# Substitutions in a nanobody modelled against a Paraburkholderia methyltransferase

The starting design is a 123-residue nanobody with no reliably predicted position on its target, a methyltransferase from Paraburkholderia. All structures and outcomes here are computed, not measured.

Target sequence, possibly a single domain: MKDGQIDANLRALYRALRPGGILGVEEHRARPGTALQQMIDTGYVTKDYVIEHAKAAGFTLSGRSEINADTRDTKDYPHGVWSLPSTYTGGDVDRARYAAIGESDRMTLKFVKAQ

Starting binder: QVQLQESGGGLVQAGGSLRLSCTASGRTFSINAMGWFRQAPGKDREFVAAIFGNLTVFDNAGSVKGRFTISRDNAKNTVYLQMNSLKPEDTAVYYCAAFVSPDSDDDDFELYWGQGTQVTVSS

Predicted structure:
């Protein structure tokens, strides 16, 4: 994930969405306080980062859910989130461990474009 | 310049499934994100879903939530929309869209559109 690009994407989407439109977000969740460079390097982003940038683009947070949470995801892999299934960037190294984890721990957020 | 080619539309009965594909060509390095919009007869074009980076974004007004899934194949510059449990109200022309980086210092992306593929859901 590149900084600046999330803002530009969200602004373009905001322009394209009709007033009252509702936007769901799923994204690989970093631990709170994770530095920006670490988010870029690992592909995990903090919930606050996503909320802050969505608000800056004009969206209002209207809901959240833990439906995609996964406590097995330790988020400390040599190839970041891409170590996990189905990407397996590390190849055969630690593959059984990553298979046992499965999908990443993900935030699930809901935003609205006000009238 | 970027060209988008949709495929996979057609006629399907309510409750059925379709998978739309959109393949990008041309200056694909300038594409930041890809997604889908749709336009039903007599209505404005509306957002369906997009992927940019690892972020998956979709219309969560209830119309498509839990029924549609977006995915991508970066090696083929292709995005897919898997549509399940289709309803007659899903009948529309579905447009692939690309969020293209501007050449200027401006941070705003522009949307480029495919020609659309018709999806018709019969009751």
């Amino acid at each position: 994930m590149k900084d600046g690009q999330i803002d530009a994407n969200l602004r373009a989407l905001y322009r394209a969405l009709r007033p009252g439109g509702i936007l769901g977000v799923e994204e690989h969740r970093a631990r709170p306080g994770t530095a920006l460079q670490q988010m870029i390097d690992t592909g995990y982003v903090t919930k606050d980062y996503v909320i802050e940038h969505a608000k800056a683009a004009g969206f209002t947070l209207s809901g959240r859910s833990e439906i995609n949470a996964d406590t097995r995801d330790t988020k400390d892999y040599p190839h970041g989130v891409w170590s996990l299934p189905s990407t397996y960037t590390g190849g055969d190294v630690d593959r059984a461990r990553y298979a046992a984890i499965g999908e990443s721990d993900r935030m699930t957020l809901k935003f609205v474009k006000a009238q | 310049q970027v060209q988008l080619q949709e495929s996979g539309g057609g006629l399907v009965q309510a409750g059925g499934s379709l998978r739309l594909s959109c393949t990008a060509s041309g200056r694909t390095f300038s594409i930041n994100a890809m997604g889908w919009f749709r336009q039903a007869p007599g209505k404005d074009r509306e957002f369906v879903a997009a992927i940019f980076g690892n972020l998956t974004v979709f219309d969560n007004a209830g119309s498509v939530k839990g029924r549609f899934t977006i995915s991508r194949d970066n090696a083929k510059n292709t995005v897919y929309l898997q549509m399940n449990s289709l309803k007659p109200e899903d009948t529309a022309v579905y447009y692939c869209a690309a969020f293209v980086s501007p050449d200027s210092d401006d941070d705003d992306f522009e949307l480029y559109w495919g020609q659309g593929t018709q999806v018709t859901v019969s009751s």

Numbering is sequential along each chain and follows no antibody scheme. Each candidate is built on and compared with the template, the best design so far. All substitutions are in the binder, whose variable loops are CDR1, CDR2 and CDR3.

## 1. Asp108 to Gln

Introducing Asp108 to Gln into CDR3 leaves predicted affinity about unchanged. With or without this negative charge, the binder has no dependable pose, so there are no contacts to compare. The starting design remains the template.

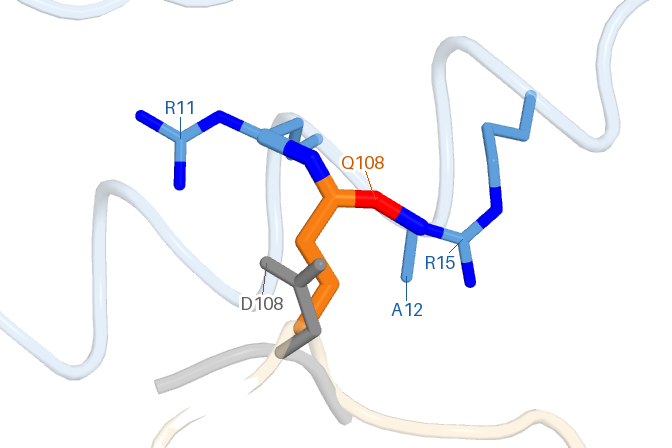
Asp108 to Gln with target Arg11, Ala12 and Arg15, showing the old side chain in gray, the new one in orange and target residues in blue. In every panel, a dashed line is a polar contact in that particular model; the text follows the consensus of the predictions, so the two can differ.

## 2. Leu55 to Ile and Phe99 to Tyr

After Leu55 to Ile in CDR2 and Phe99 to Tyr in CDR3, predicted binding is reduced. One substitution moves a side-chain branch and the other adds a hydroxyl, but neither design docks reliably, so contacts cannot explain the decline.

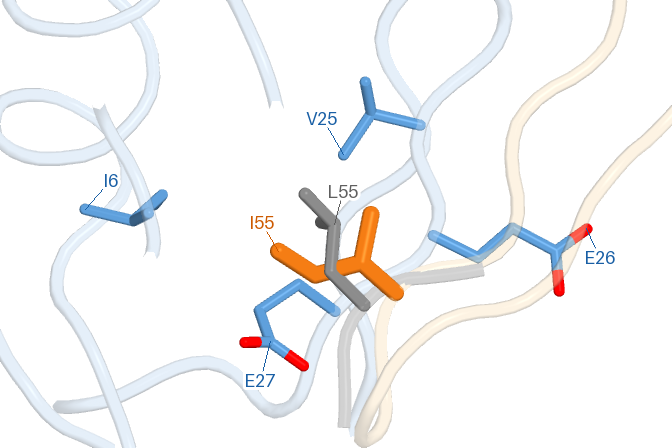
Leu55 to Ile with target Ile6, Val25, Glu26 and Glu27.

## 3. Leu55 to Arg

With Leu55 to Arg, the predicted interface is far better than the template's. The binder now adopts a defined pose, in which Arg55 forms a salt bridge with target Glu103 and a backbone hydrogen bond to target Arg106. These bonds probably help settle the pose despite the like charge of Arg106. This candidate becomes the template.

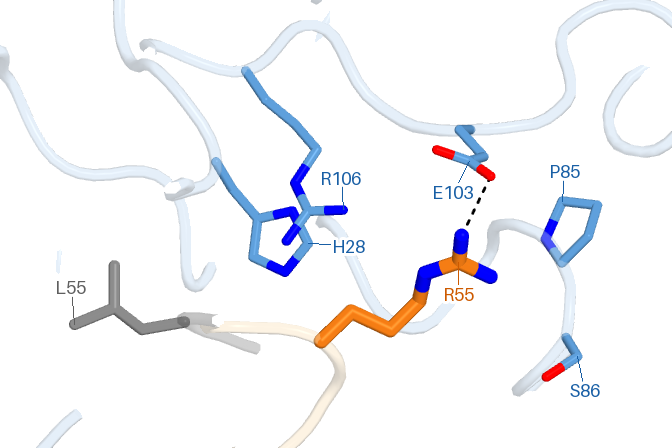
Leu55 to Arg with target His28, Glu103 and Arg106, the old binder laid onto the new pose.

## 4. Asp107 to Gln

Asp107 to Gln in CDR3 is expected to leave the binder about as potent as the template. Asp107 only grazes target Arg11, and glutamine makes no lasting contact, suggesting that this position contributes little. The substitution is not kept.

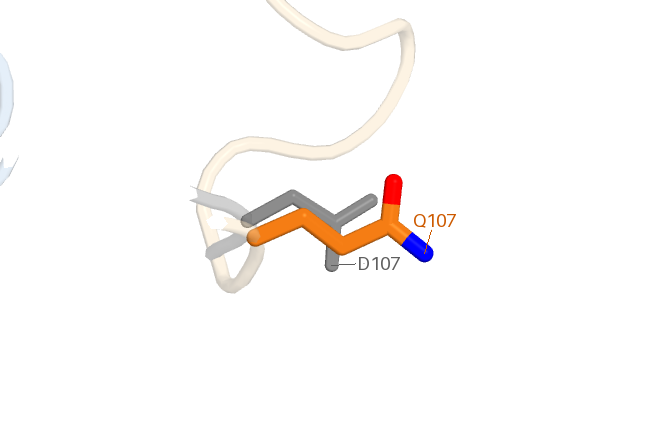
Asp107 to Gln, with no target residue near enough to draw.

## 5. Phe58 to Val and Asp108 to Gly

Introducing Phe58 to Val in CDR2 with Asp108 to Gly sharply decreases predicted affinity. In the template, Phe58 covers a hydrophobic patch of target Leu10, Leu13, Leu23 and Val25, while Asp108 forms salt bridges with target Arg11 and Arg15. Without the ring and the charge, no reliable pose remains, and either loss could be responsible.

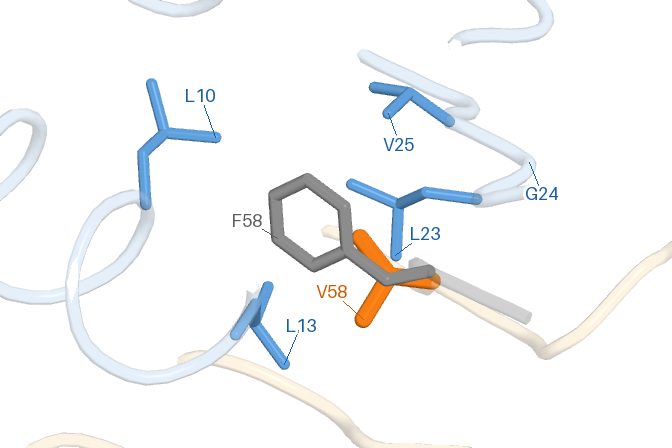
Phe58 to Val with target Leu10, Leu13, Leu23 and Val25.

## 6. Phe58 to Leu and Phe109 to Leu

After Phe58 to Leu and, in CDR3, Phe109 to Leu, modelled binding is reduced. Residue 58 loses target Leu10, and residue 109 loses target Gln5 while keeping Ala8, Asn9 and a backbone hydrogen bond to Arg15. Binder Arg55 also trades its bonds to target Glu103 and Arg106 for one to Thr87. Leucine may lack the necessary reach at one or both positions.

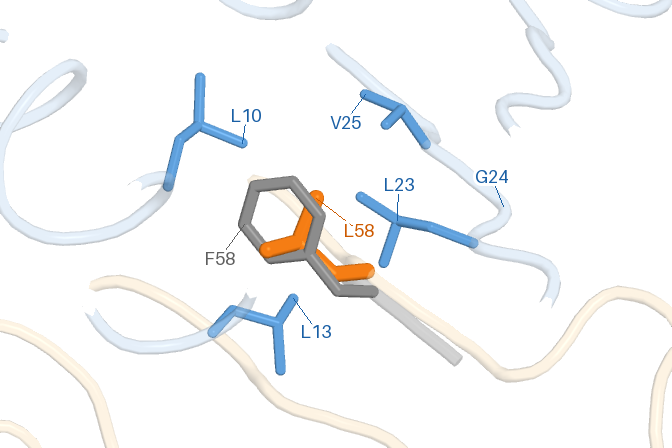
Phe58 to Leu with target Leu10, Leu13, Leu23 and Val25.

## 7. Arg55 to Phe and Phe58 to Arg

With Arg55 to Phe and Phe58 to Arg, the computed interface is worse than the template's. The pose shifts, and Phe55 lies against target Met1, Ile6, Glu27, Val45 and Val50. Arg58 bonds to the target backbone at Gly24 and forms a salt bridge with Glu26, close to the like charge of Arg106. These gains apparently fail to offset the loss of Phe58 packing and of bonds from binder residues 54 to 56.

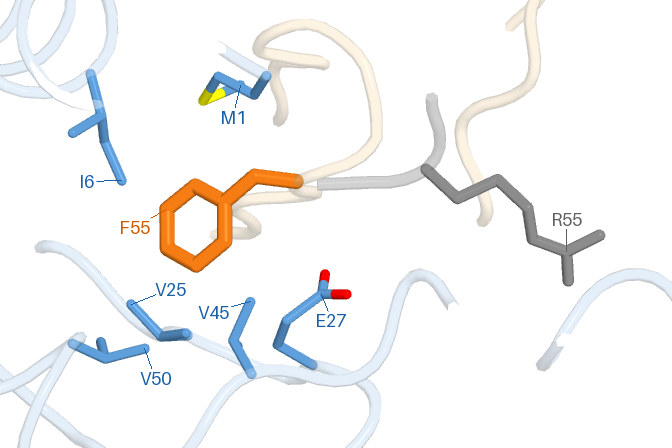
Arg55 to Phe with target Met1, Ile6, Glu27, Val45 and Val50, the old binder laid onto the new pose.

## 8. Phe52 to Leu and Phe58 to Lys

Phe52 to Leu and Phe58 to Lys, both in CDR2, are predicted to render the binder far less potent. The template's Phe52 rests on target Asn9 and Leu13, adjoining the patch under Phe58, whereas the candidate has no settled pose. Lysine's charge plausibly suits that nonpolar surface poorly, although its effect is not isolated.

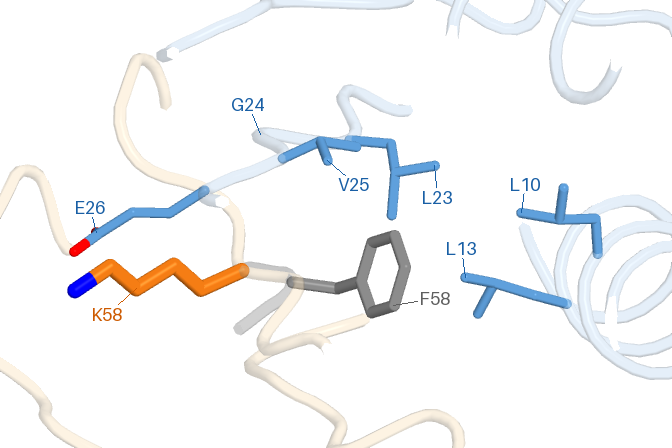
Phe58 to Lys with target Leu10, Leu13, Leu23 and Val25.

## 9. Val57 to Asp and Asp108 to Asn

Introducing Val57 to Asp in CDR2 with Asp108 to Asn greatly decreases predicted affinity, and the pose becomes uncertain. Val57 pairs backbone to backbone with target Glu26, so aspartate may bring like charges together. Asn108 meanwhile lacks the charge for salt bridges with target Arg11 and Arg15. Either change could account for the result.

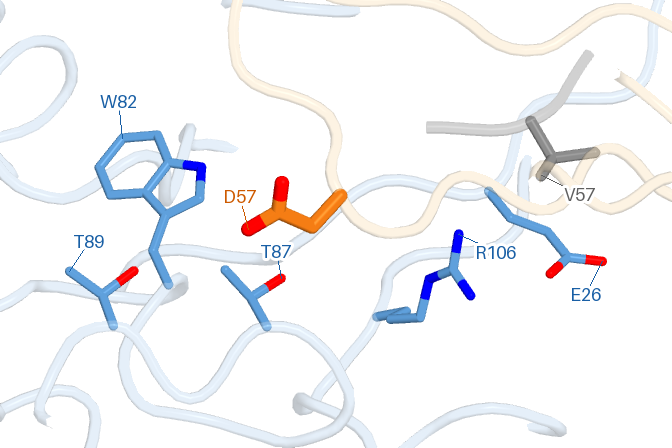
Val57 to Asp with target Glu26, Trp82 and Arg106, the variant laid onto the earlier pose.

## 10. Thr56 to His and Phe99 to Tyr

After Thr56 to His in CDR2 and Phe99 to Tyr, computed binding is weaker. His56 preserves threonine's hydrogen bond and packing with target Glu27. Tyr99 keeps target Ala12 but loses Leu13, perhaps because its hydroxyl fits poorly on this nonpolar helix face. Binder Arg55 also loses its bond to target Arg106, so the cause is uncertain.

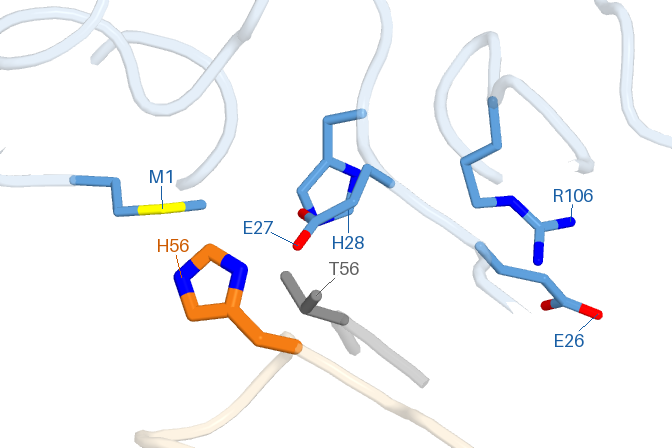
Thr56 to His with target Glu26, Glu27, His28 and Arg106.

## 11. Asn32 to Asp and Asn54 to Pro

With Asn32 to Asp in CDR1 and Asn54 to Pro in CDR2, the modelled interface is worse than the template's. Residue 32 still hydrogen-bonds to target Gln5, and residue 54 still touches target Trp82. However, backbone hydrogen bonds from residue 54 to target His28 and from Arg55 to target Arg106 disappear, possibly because proline constrains the loop.

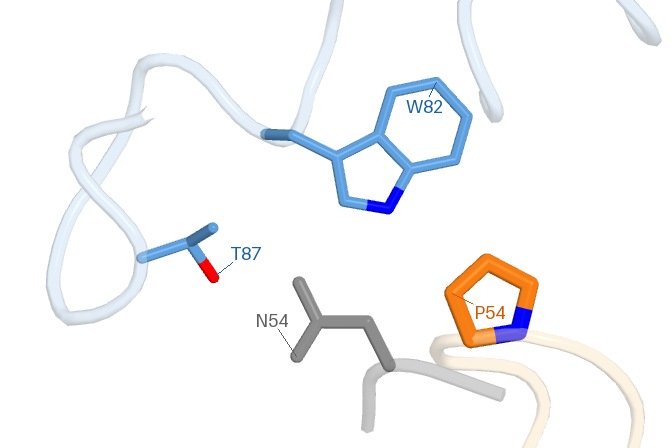
Asn54 to Pro with target Trp82 and Thr87.

## 12. Phe52 to Ile and Phe58 to Trp

Phe52 to Ile and Phe58 to Trp are predicted to render the binder more potent. Trp58 retains the hydrophobic patch, extends to target Asn9 and hydrogen-bonds to target Glu27. Ile52 gives up target Leu13 and only brushes Asn9, but may leave room for the larger ring. The pair gains despite losing Asn54's contacts and the Arg55 salt bridge, and both substitutions enter the template.

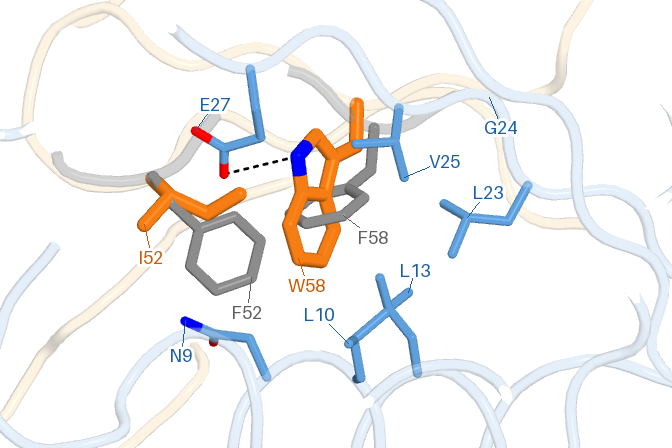
Phe58 to Trp and Phe52 to Ile with target Asn9, Leu10, Leu13, Leu23, Val25 and Glu27.

## 13. Asp59 to Asn

Introducing Asp59 to Asn into CDR2 decreases predicted affinity. Its backbone bond with target Gly24 persists, so local contacts do not explain the result. Elsewhere, binder Glu46 loses a salt bridge with target Arg18, which may outweigh new packing on target Leu13 and Ala16.

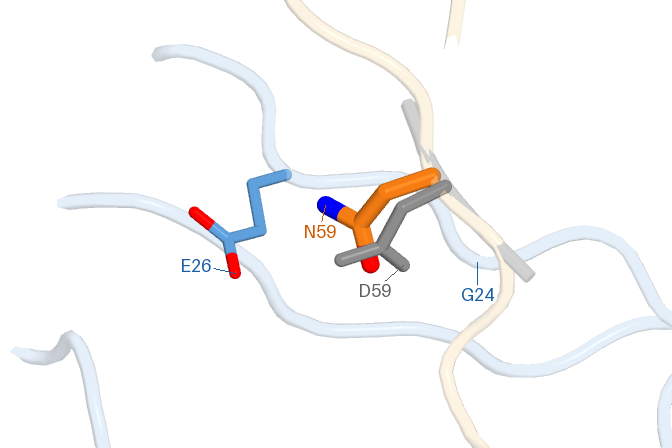
Asp59 to Asn with target Gly24 and Glu26.

## 14. Arg55 to Met and Val57 to Leu

After Arg55 to Met and Val57 to Leu, predicted binding is improved. In the template, Arg55 hydrogen-bonds to target Thr87 and Val57 scarcely reaches target Glu26. The pose now shifts, placing Met55 against target Ile6, Leu10, Val25 and Glu27, and Leu57 against target Leu23 and Val25.

Binder Trp58 leaves target Asn9 and lies along Gly24, Val25, Glu26 and Thr108. The backbones of binder Thr56 and Trp58 pair with target Glu26 and Gly24, respectively. Combining strand pairing with hydrophobic coverage probably outweighs the polar contacts lost by binder Asn32 and Glu46. Both substitutions join the template.

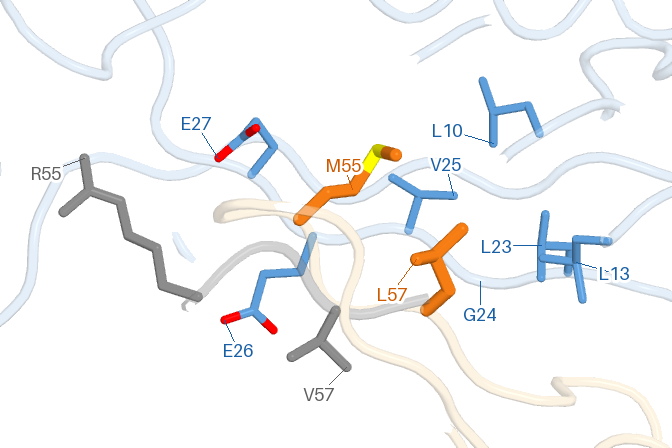
Arg55 to Met and Val57 to Leu with target Leu10, Leu23, Val25 and Glu27, the old binder laid onto the new pose.

## 15. Asn32 to Leu and Ala33 to Tyr

With Asn32 to Leu and Ala33 to Tyr in CDR1, the predicted interface is far worse than the template's. Leu32 touches target Gln5 without asparagine's hydrogen bond, and Tyr33 presses on target Asn9, which alanine hardly reaches. Binder Phe109 loses its backbone bond to target Arg15, suggesting that the added bulk disturbs the fit along this helix.

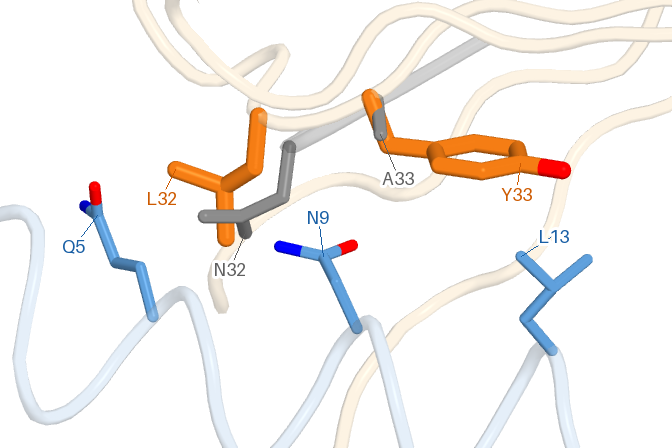
Asn32 to Leu and Ala33 to Tyr with target Gln5, Asn9 and Leu13.

## 16. Asn54 to Ile

Asn54 to Ile is expected to render the binder far less potent. Residue 54 leaves target His28 for Met39, Ile40, Val45 and Tyr49. Binder Met55 and Asn60 gain some packing, but Met55 loses target Val25 and Glu27, and Thr56 loses its backbone pairing with target Glu26. The hydrophobic side chain appears to draw CDR2 toward a competing patch.

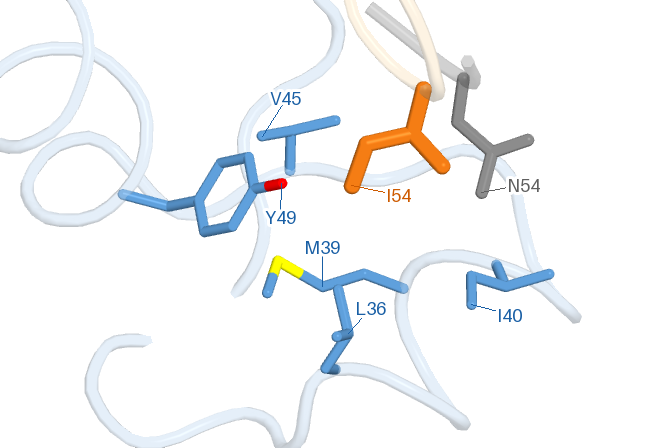
Asn54 to Ile with target Met39, Ile40, Val45 and Tyr49, the old binder laid onto the new pose.

## 17. Asn54 to Trp and Phe109 to Val

Introducing Asn54 to Trp and Phe109 to Val greatly decreases predicted affinity. Val109 keeps phenylalanine's contacts and adds target Ala12, while Trp54 moves to target Ile40, Val45 and Tyr49. The Thr56 backbone pairing and Met55's contact with target Val25 vanish again, along with Asn32's bond to target Gln5. The resemblance to Ile54 implicates position 54, although Val109 may contribute.

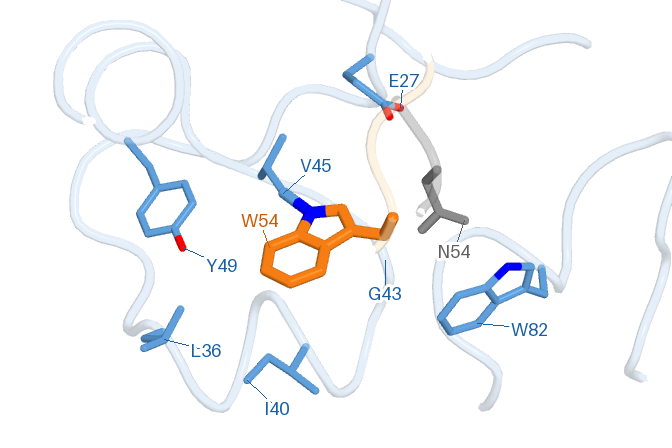
Asn54 to Trp with target Ile40, Val45, Tyr49 and Trp82.

## 18. Trp58 to Asp

After Trp58 to Asp, modelled binding is reduced. The backbone bond to target Gly24 survives, but the ring's packing is gone and a negative charge sits near target Glu26. Binder Asn60 also loses its backbone pairing and packing with target Ile22. Repulsion and reduced coverage probably both contribute.

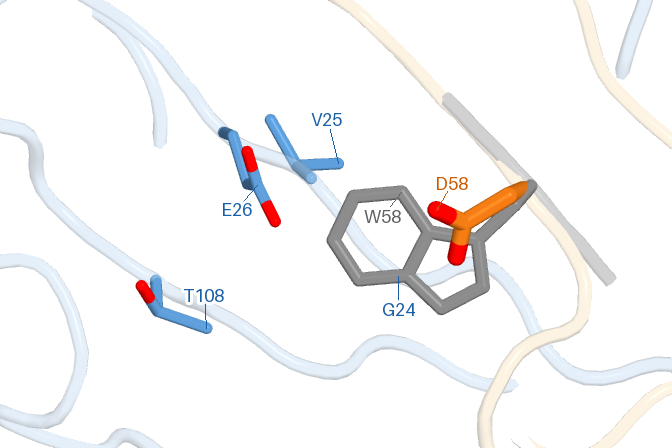
Trp58 to Asp with target Gly24, Val25, Glu26 and Thr108.

## 19. Trp58 to Gln and Asp108 to Glu

With Trp58 to Gln and Asp108 to Glu, the computed interface is far worse than the template's, and no dependable pose remains. Glutamine lacks the broad ring that covers the target strand. Glutamate keeps the charge, but its extra length may misalign the salt bridges with target Arg11 and Arg15. The two effects cannot be separated.

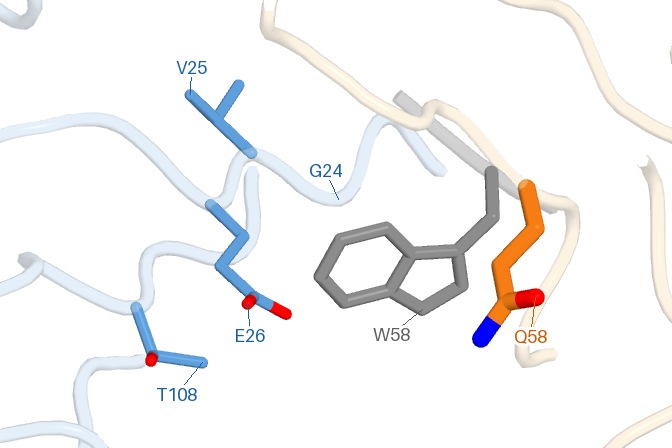
Trp58 to Gln with target Gly24, Val25, Glu26 and Thr108.

## Final design and target preferences

Candidate 14 is the best design, with predicted binding far better than the start and a confidently modelled interface. Its net substitutions are Phe52 to Ile, Leu55 to Met, Val57 to Leu and Phe58 to Trp.

Final binder: QVQLQESGGGLVQAGGSLRLSCTASGRTFSINAMGWFRQAPGKDREFVAAIIGNMTLWDNAGSVKGRFTISRDNAKNTVYLQMNSLKPEDTAVYYCAAFVSPDSDDDDFELYWGQGTQVTVSS

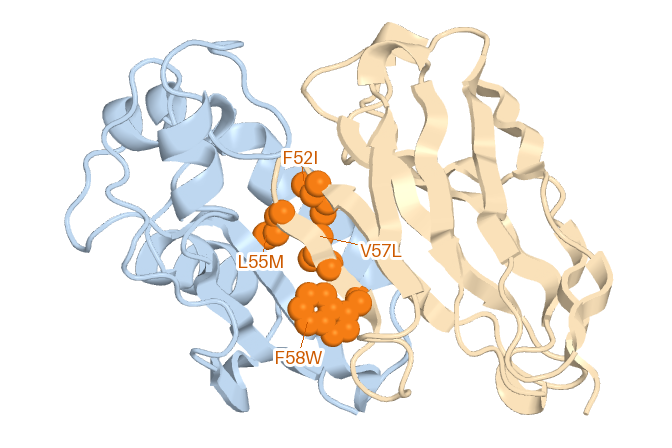
The final complex, with the target in pale blue, the binder in pale orange and side chains that differ from the start as orange spheres.

The predictions favor a binder that pairs its backbone at Thr56, Trp58 and Asn60 with the target strand at Glu26, Gly24 and Ile22. Alongside this pairing, they favor nonpolar side chains at 55 and 57 and a large aromatic at 58, accompanied by isoleucine at 52, although these gains arise in pairs. Binder framework residues Phe37 and Phe47, with Phe99 and Phe109 in CDR3, extend the packing over the target helix.

Among polar contacts, the models favor keeping binder Asn32 bonded to target Gln5 and binder Asp108 beside target Arg11 and Arg15, again on evidence from paired substitutions. They disfavor smaller or charged residues at 58, added bulk at 32 and 33 together, and replacing Asp59 with asparagine. Position 54 fares best as a small polar asparagine, since large hydrophobic residues there gain packing while the strand pairing suffers.